The surface this binder covers is mostly loop, rich in serine and glycine, with a few helix and strand residues at its edges. It is polar, studded with positive charges and a few negative ones, and offers only small greasy patches. It belongs to the target, a nucleotide modification associated domain-containing protein from Bacillales. The binder is a 68-residue minibinder. Every structure and outcome described here is computed, not measured, so experiments could tell a different story, and whether any of these designs really binds is unknown.

Target sequence: MDKLILSRKGFDSSSGYGYSPYDPKTGNYIVLPIPEDKEKSRGFKYNELLLEDNYLEGMDAKNLRELIEDPLMGYSRKTLKIINDAIAHYDPVLGKSPWLTNGPAFGAFGQSESAAGHLRNHQVKEGSIFLFFSRFKPMKNRVHPLDPRGAWTEGAYYIYGWLKVGKVIDKSNKDELPALVREEHPHGSDEDFLRRENNTLYLAADKLFDNMDIPGCGYFPKLTNELLLSSELHKNKPSIWKVPSFFNEDDYRPTYLNVDKKLEERWLLCPDNEEFCFVQSTGRGQEYVSNLKDKSSQWLRSLFLNGDTF
Starting binder sequence: MLTEDEIYDLLEKALRAYAEEKKAKGEKLDKEDLFDIADALREKHPEYTNYEEYGALVDFVYEDYYDN

This is the structural model for those sequences.
Amino acid sequence: MDKLILSRKGFDSSSGYGYSPYDPKTGNYIVLPIPEDKEKSRGFKYNELLLEDNYLEGMDAKNLRELIEDPLMGYSRKTLKIINDAIAHYDPVLGKSPWLTNGPAFGAFGQSESAAGHLRNHQVKEGSIFLFFSRFKPMKNRVHPLDPRGAWTEGAYYIYGWLKVGKVIDKSNKDELPALVREEHPHGSDEDFLRRENNTLYLAADKLFDNMDIPGCGYFPKLTNELLLSSELHKNKPSIWKVPSFFNEDDYRPTYLNVDKKLEERWLLCPDNEEFCFVQSTGRGQEYVSNLKDKSSQWLRSLFLNGDTF
Amino acid sequence: MLTEDEIYDLLEKALRAYAEEKKAKGEKLDKEDLFDIADALREKHPEYTNYEEYGALVDFVYEDYYDN
């Protein structure tokens, strides 16, 4: 059975000491790749990832390092210290980025160690679809359009990208890895990742759906209300999500969200609209694995119905 | 050697103990102090390197004490 995966990526409190930025006026956003130790990794430094001019309003940054260092962004001193010498772990790569003038444009996502084991143990393979999400924070002193009182000044969770798995690459078939991915993806080029027994690459399929002209991977062009995971009704708790109620059905309940002592405390029906429920997401794990069928397939397709260019 | 679950539990307990102390004193919780606590645990357990599995734990603790 094909799987639908919600995968956490980009800066977070454990990796980067902060969140990815967005412009609340336009919905434009930048996903910040997490920092890796330069002694263990190869790839782009933050100053080598070059930005489109004025992609976030009021920013005069030419690259990701200048963006993070801009006082308007308000990153902690820990963030500023770690990015100086770090390698940007640029993963996933979901085609051409809207915010970079350079950088890789292939379609690939990598995992290793226990996270890769989790995906394999839950049968994530060809035909499965990742939805990547991150916590996005408005620029310092700007308010979230859905939270004008500023409770979300520390950000909210959004889906930002997708990848349908066209091919799985592991040690048994690593010679089939495209040369560009081998050279430019961290899980293809970093000797530390290449030595890991669970190192796995998920290459994008050509198309997301057989009957629609949507590429197998991509970035949503803007953060929209349809991509918002955080519940606008739960002030100061972005970790409480509002999702379609089918996610709490036995056939769809994601991993990590199905192993609590009291599911009724984790999952609450929305009293005003039975098509939705609230869920307390977790601080543990990277991937929530659900089934891709019927209701989840219909919901996934609905994310692409509003005429956006992909 | 501790498992991933045991390290997660140790980290969460340390973060929450600090947050409870601040609440009991009527003091505002500082997220930078939570980062320092997480970093100290990582230094104490250098054999475990897969801290990306705890992606949002500091945030989840901070949220529970945001309005204290």

The starting design is the first incumbent, and it meets the target with three helices and a loop. On helix 1, the binder's Glu4 and Asp5 form salt bridges with the target's Arg284. On helix 2, Asp36 and Asp39 pair with the target's Lys78, while Arg42 reaches the target's Ser14. Helix 3 lies along the target's serine- and glycine-rich loops, and its Asp59 and Glu63 form salt bridges with the target's Arg135. Each variant below changes one or two binder residues of the current incumbent.

What happens when helix 3 takes E53W and V58S together? In the incumbent, Glu53 hydrogen-bonds to the target's Gln286 and, backbone to backbone, to Gly285. Val58 packs against the target's Ser13.

Result: the modelled interface deteriorates badly, and the incumbent stays. The model doesn't settle on a docked arrangement, so there are no new contacts to trust. A likely reason is that bulky, uncharged Trp is a poor stand-in for Glu here, but the variant can't separate that from the loss of Val58.

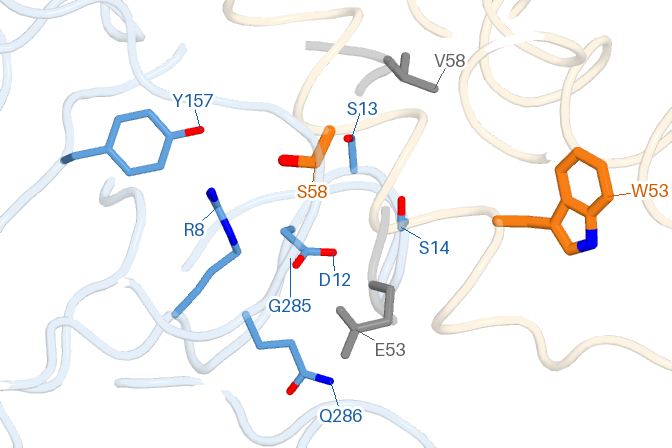
E53W and V58S near the target's Ser13, Gly285 and Gln286, with the variant laid onto the earlier design's pose; old side chains are gray, new ones orange and target residues blue. The close-ups each come from a single predicted structure, whose polar contacts are dashed; the text follows the consensus of the predictions, so the two can differ.

Can the far end of helix 3 be trimmed with F60A and E63G? Phe60 packs on the target's Ser239, Ser281, Thr282 and Gly283. Glu63 forms a salt bridge with Arg135, lies against Lys237 and Pro238, and hydrogen-bonds to Ser239.

Result: this variant is predicted to bind far more weakly, so neither mutation is kept. Again the model gives no dependable placement. The pair removes an aromatic ring and a negative charge at once, and probably leaves this end with little to hold on to. Which loss matters more is not shown.

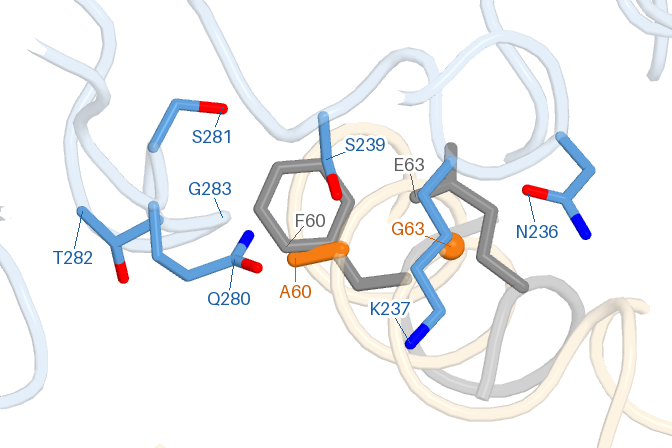
F60A and E63G beside the target's Lys237, Ser239, Ser281, Thr282 and Gly283.

Does Leu57, also on helix 3, matter if it hardly meets the target? L57S replaces a greasy side chain that only grazes the target's Ser13 and Gly283 with a small polar one.

Result: the modelled interface deteriorates, and the incumbent holds its place. Ser57 only brushes the target's Ser14, and nearby Glu53 loses its hydrogen bond to Gln286. The direct contacts say little about why. Leu57 may do more for the binder's own packing than for the target, though that is an inference.

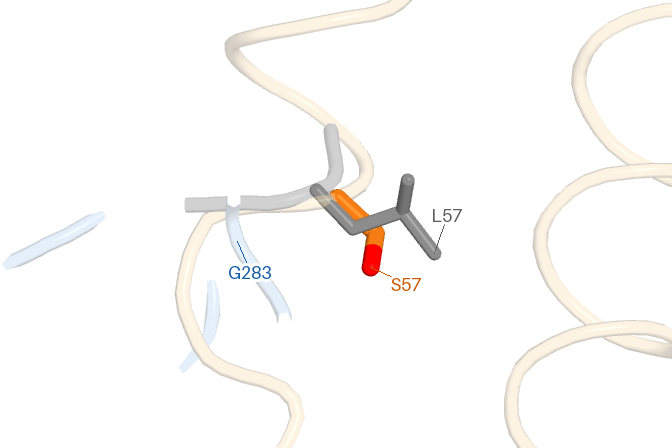
L57S close to the target's Gly283.

What if Arg42 is shortened while Leu57 is only slightly reshaped, with R42N and L57V? Arg42, on helix 2, uses its side chain to hydrogen-bond to the backbone of the target's Ser14. Leu57 still makes only its glancing contacts.

Result: predicted binding weakens greatly, and the incumbent remains. Neither new residue keeps a steady contact with the target, and the binder's Glu4 and Asn50 lose their hydrogen bonds to Ser114. Asn is shorter than Arg and uncharged, so it probably can't reach Ser14, but the Leu57 change may also contribute.

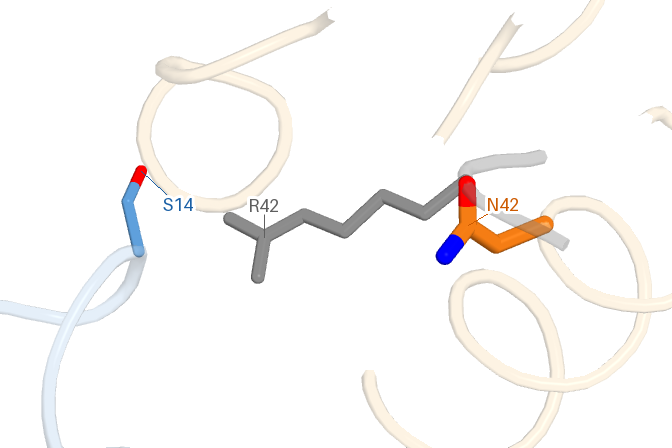
R42N next to the target's Ser14.

Is the charge on Glu32 worth keeping? E32Q keeps the size and removes the negative charge. This helix 2 residue lies at the edge, lightly touching the target's Ser76 and Lys78.

Result: the variant is predicted to bind more weakly, and the mutation is dropped. Gln32 still grazes Lys78, while Glu53, on another helix, loses its hydrogen bonds to Gly285 and Gln286. One plausible reason is that a negative charge near Lys78 helps even without firm contact.

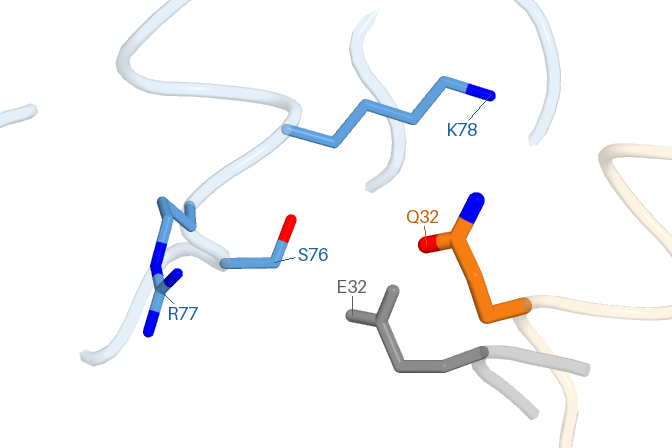
E32Q near the target's Ser76, Arg77 and Lys78.

Can two aromatic residues be exchanged for plainer ones, with Y8F and F35I? Tyr8, on helix 1, packs on the target's Arg284. Phe35, on helix 2, packs on Ser13, Tyr17 and Lys78.

Result: the modelled interface improves, and the variant becomes the new incumbent, carrying both mutations forward. Phe8 now packs on Gly283 as well as Arg284, and Ile35 keeps the same neighbors Phe35 had. Lys31 gains a hydrogen bond to Ser13, though Glu53 gives up those to Gly285 and Gln286. Less polar side chains may suit these packed spots, but the mutations came together, so neither can be credited alone.

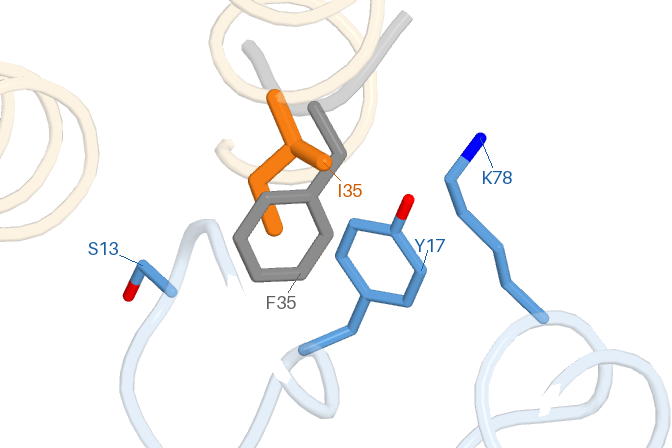
F35I against the target's Ser13, Tyr17 and Lys78.

Does the loop residue Asn50 need to be polar? N50L removes a side chain that hydrogen-bonds to the target's Ser114 and puts a greasy one in its place.

Result: there is no real change in the prediction, so the incumbent stays. Leu50 packs on the target's Ala115 and Gln286 instead. The new greasy contact probably makes up for the lost hydrogen bond.

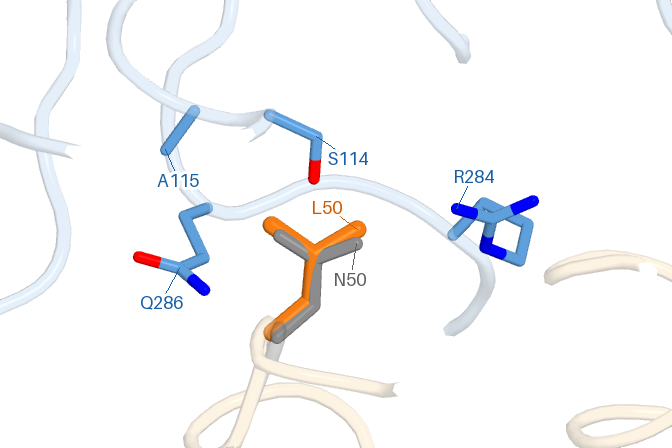
N50L near the target's Ser114, Ala115 and Gln286.

Would a large aromatic side chain serve at position 42? R42Y replaces the Arg whose side chain hydrogen-bonds to the backbone of the target's Ser14.

Result: predicted binding is weaker, and the incumbent keeps Arg42. Tyr42 finds no lasting contact, and Lys31 loses its hydrogen bond to Ser13. Size alone doesn't seem to replace a long, positively charged side chain here.

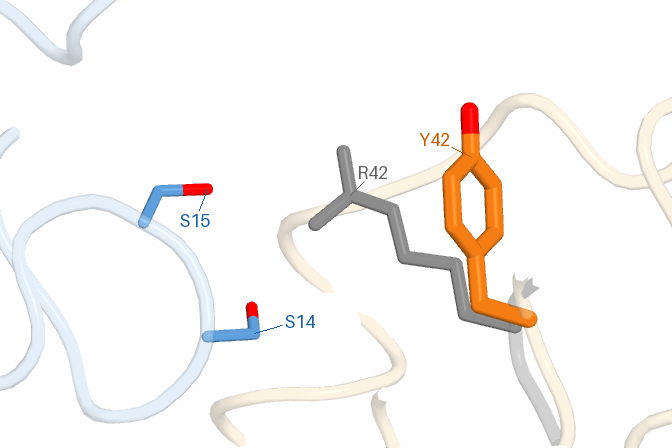
R42Y beside the target's Ser14 and Ser15.

How much does the sign of the charge at position 63 matter? E63K turns a negative side chain positive. Glu63 forms a salt bridge with the target's Arg135, hydrogen-bonds to Ser239, and packs on Lys237 and Pro238.

Result: the modelled interface collapses in the ranking, and the mutation is rejected. The model can't place this variant reliably, so its contacts can't be read. The likely reason is repulsion, since Lys63 would face the target's positive Arg135 and Lys237.

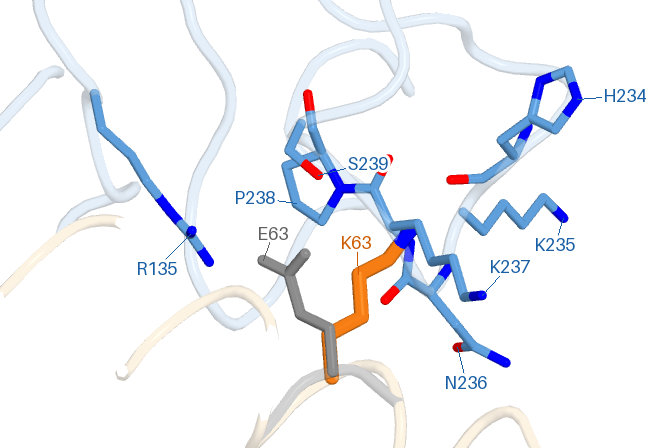
E63K among the target's Arg135, Lys237, Pro238 and Ser239, with the variant laid onto the earlier design's pose.

What does Glu52 gain or lose by giving up its charge? E52Q sits at the start of helix 3, where Glu52 packs on the target's Gln286.

Result: the variant is predicted to bind more tightly and becomes the incumbent, adding E52Q to Y8F and F35I. Gln52 packs on Lys9 and Asp12, and hydrogen-bonds to Asp12, Gln286 and the backbone of Gly10. The simplest reading is that a neutral side chain can approach negative Asp12 without the repulsion Glu would meet.

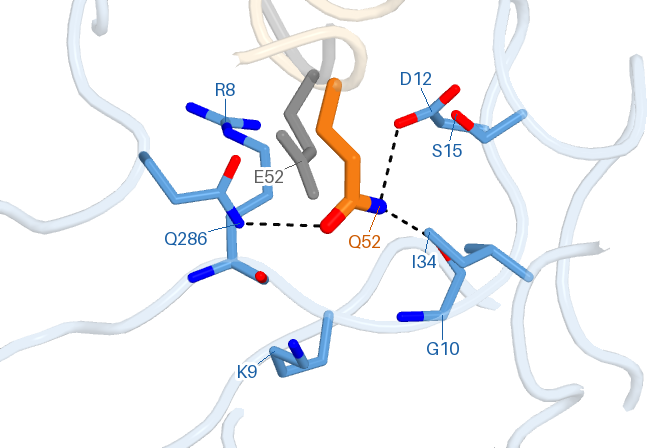
E52Q facing the target's Lys9, Gly10, Asp12 and Gln286.

Does Lys31 need its charge and its hydrogen bonds? K31M, on helix 2, replaces a side chain that hydrogen-bonds to the target's Ser13 and Tyr19.

Result: the prediction stays about level, and the incumbent is unchanged. Met31 only skims Ser13 and Tyr19, and some packing by helix 3 on Gly283 and Gln280 disappears. These hydrogen bonds seem to add little, perhaps because Lys31 also sits near the target's positive Arg135.

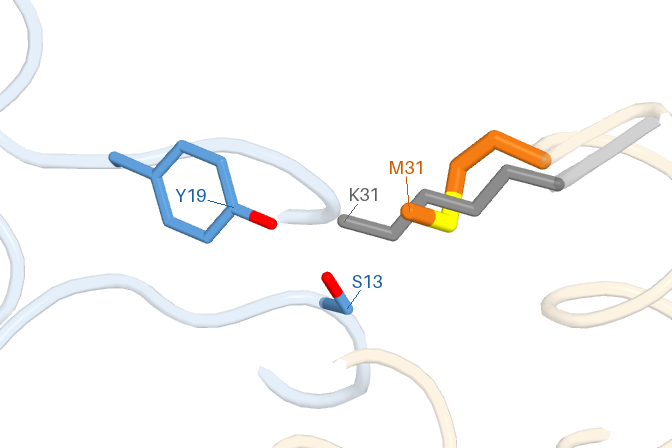
K31M near the target's Ser13 and Tyr19.

Can another long, positive side chain do Arg42's job? R42K tests this where Arg42 hydrogen-bonds to the backbone of the target's Ser14.

Result: the variant is rated roughly equal to the incumbent, which stays in place. Lys42 keeps that hydrogen bond and adds one to Ser14's side chain, while Gly55 loses its own backbone bond to Ser14. Similar length and the same charge probably explain the match.

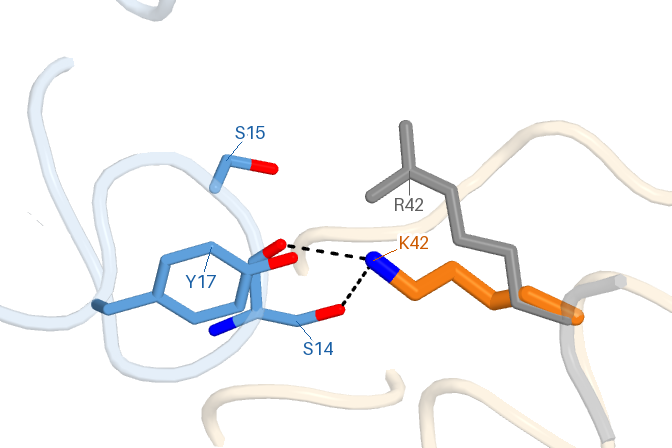
R42K near the target's Ser14, Ser15 and Tyr17.

Is there room for a side chain at Gly55? G55T adds bulk on helix 3, where the glycine's backbone hydrogen-bonds to the target's Ser14.

Result: predicted binding drops sharply, and Gly55 is retained. The whole binder shifts. Thr55 now hydrogen-bonds to the backbone of Gly283, and Arg284 trades its salt bridges with Glu4 and Asp5 for ones with Asp9 and Glu12. The added bulk probably doesn't fit where the helix lies close to the target.

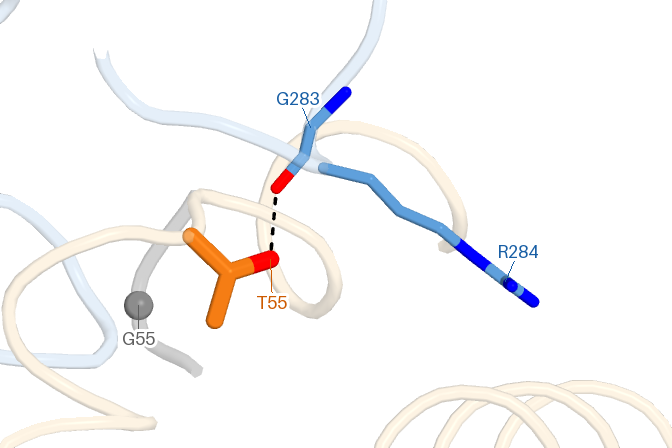
G55T near the target's Gly283 and Arg284, with the old binder laid onto the new pose.

What if helix 1 loses an acid while helix 2 gains a ring, with E4S and E32Y? Glu4 hydrogen-bonds to the target's Ser114 and forms a salt bridge with Arg284. Glu32 barely meets Ser76.

Result: the modelled interface deteriorates, and neither mutation is carried forward. Ser4 keeps only a hydrogen bond to Arg284, and Tyr32 packs on Ser76. Losing a negative charge opposite Arg284 is a likely cost, but the variant doesn't isolate it from the change at position 32.

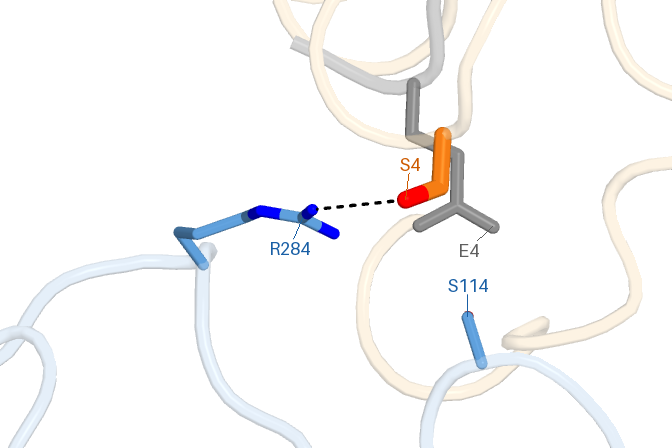
E4S near the target's Ser114 and Arg284.

Is a neutral side chain of the same size enough at position 4? E4Q comes with K31Q. Glu4 has the contacts just described, and Lys31 hydrogen-bonds to the target's Ser13 and Tyr19.

Result: this variant is predicted to bind much more weakly, and the incumbent survives. Gln4 has only faint contact with Ser114 and Arg284, whereas Gln31 keeps Lys31's hydrogen bonds. That points toward the missing charge at position 4, though the paired mutations prevent a firm verdict.

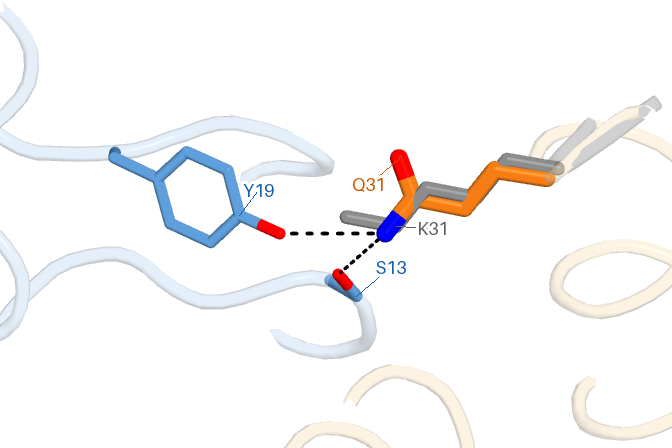
K31Q beside the target's Ser13 and Tyr19.

Can Glu53 become positive if Asn50 changes too, with E53R and N50H? Glu53 now forms a salt bridge with the target's Arg284 and hydrogen-bonds to the backbone of Gly285 and Gln286. Asn50 hydrogen-bonds to Ser114.

Result: the modelled interface gets worse, and the incumbent stands. Arg53 merely grazes Gly283 and Gln286, while His50 packs on Glu113. Arg284 again swaps its partners Glu4 and Asp5 for Asp9 and Glu12. Placing Arg53 near positive Arg284 probably causes repulsion, though the share due to His50 is unknown.

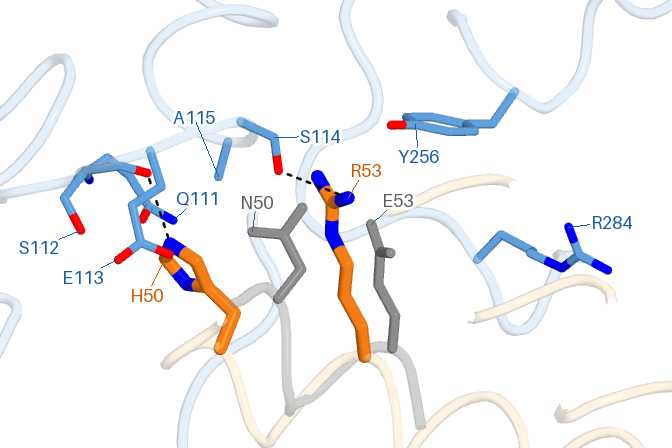
E53R and N50H near the target's Glu113, Ser114 and Arg284.

The overall best design is therefore the incumbent carrying Y8F, F35I and E52Q, predicted to be far better than the start.

Final binder sequence: MLTEDEIFDLLEKALRAYAEEKKAKGEKLDKEDLIDIADALREKHPEYTNYQEYGALVDFVYEDYYDN

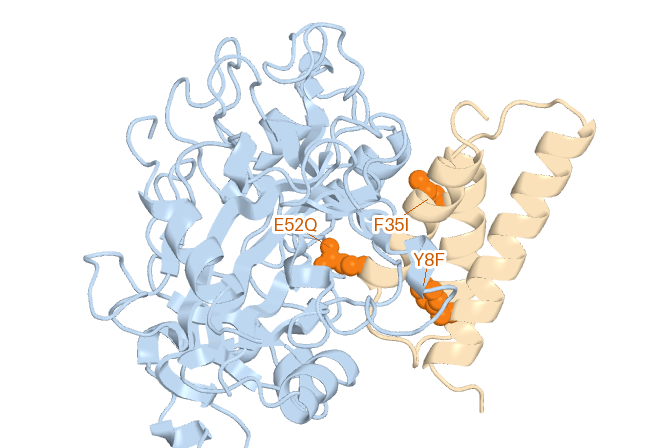
The whole final complex, with the target pale blue, the binder pale orange and the side chains that differ from the start as orange spheres.

What does this target want from a binder? The predictions favor matching its charges first. Position 63 needs a negative side chain for Arg135: Lys there fares far worse alone, and Gly does too, alongside F60A. Negative side chains at positions 4 and 53 also look valuable near Arg284, but every test of them included a second mutation. Glu32 seems worth keeping despite its light contact. Asp36, Asp39 and Asp59 pair with Lys78 or Arg135 in the final model, but were never varied.

Beside Asp12, the preference reverses, and neutral, polar Gln52 is favored over Glu. Position 42 calls for a long, positive side chain that reaches Ser14: Arg and Lys do about equally well, while Tyr does worse. Position 55 favors glycine, since added bulk shifts the binder. Leu57 is better left greasy than made into Ser, even though it hardly touches the target. Phe8 and Ile35 work as a pair, with their separate effects unknown. Positions 31 and 50 look more forgiving, as each accepts a greasy replacement with little predicted change.

The things to avoid are positive charge facing Arg135, Lys237 or Arg284, negative charge crowding Asp12, and bulk where helix 3 runs close to the target's loops.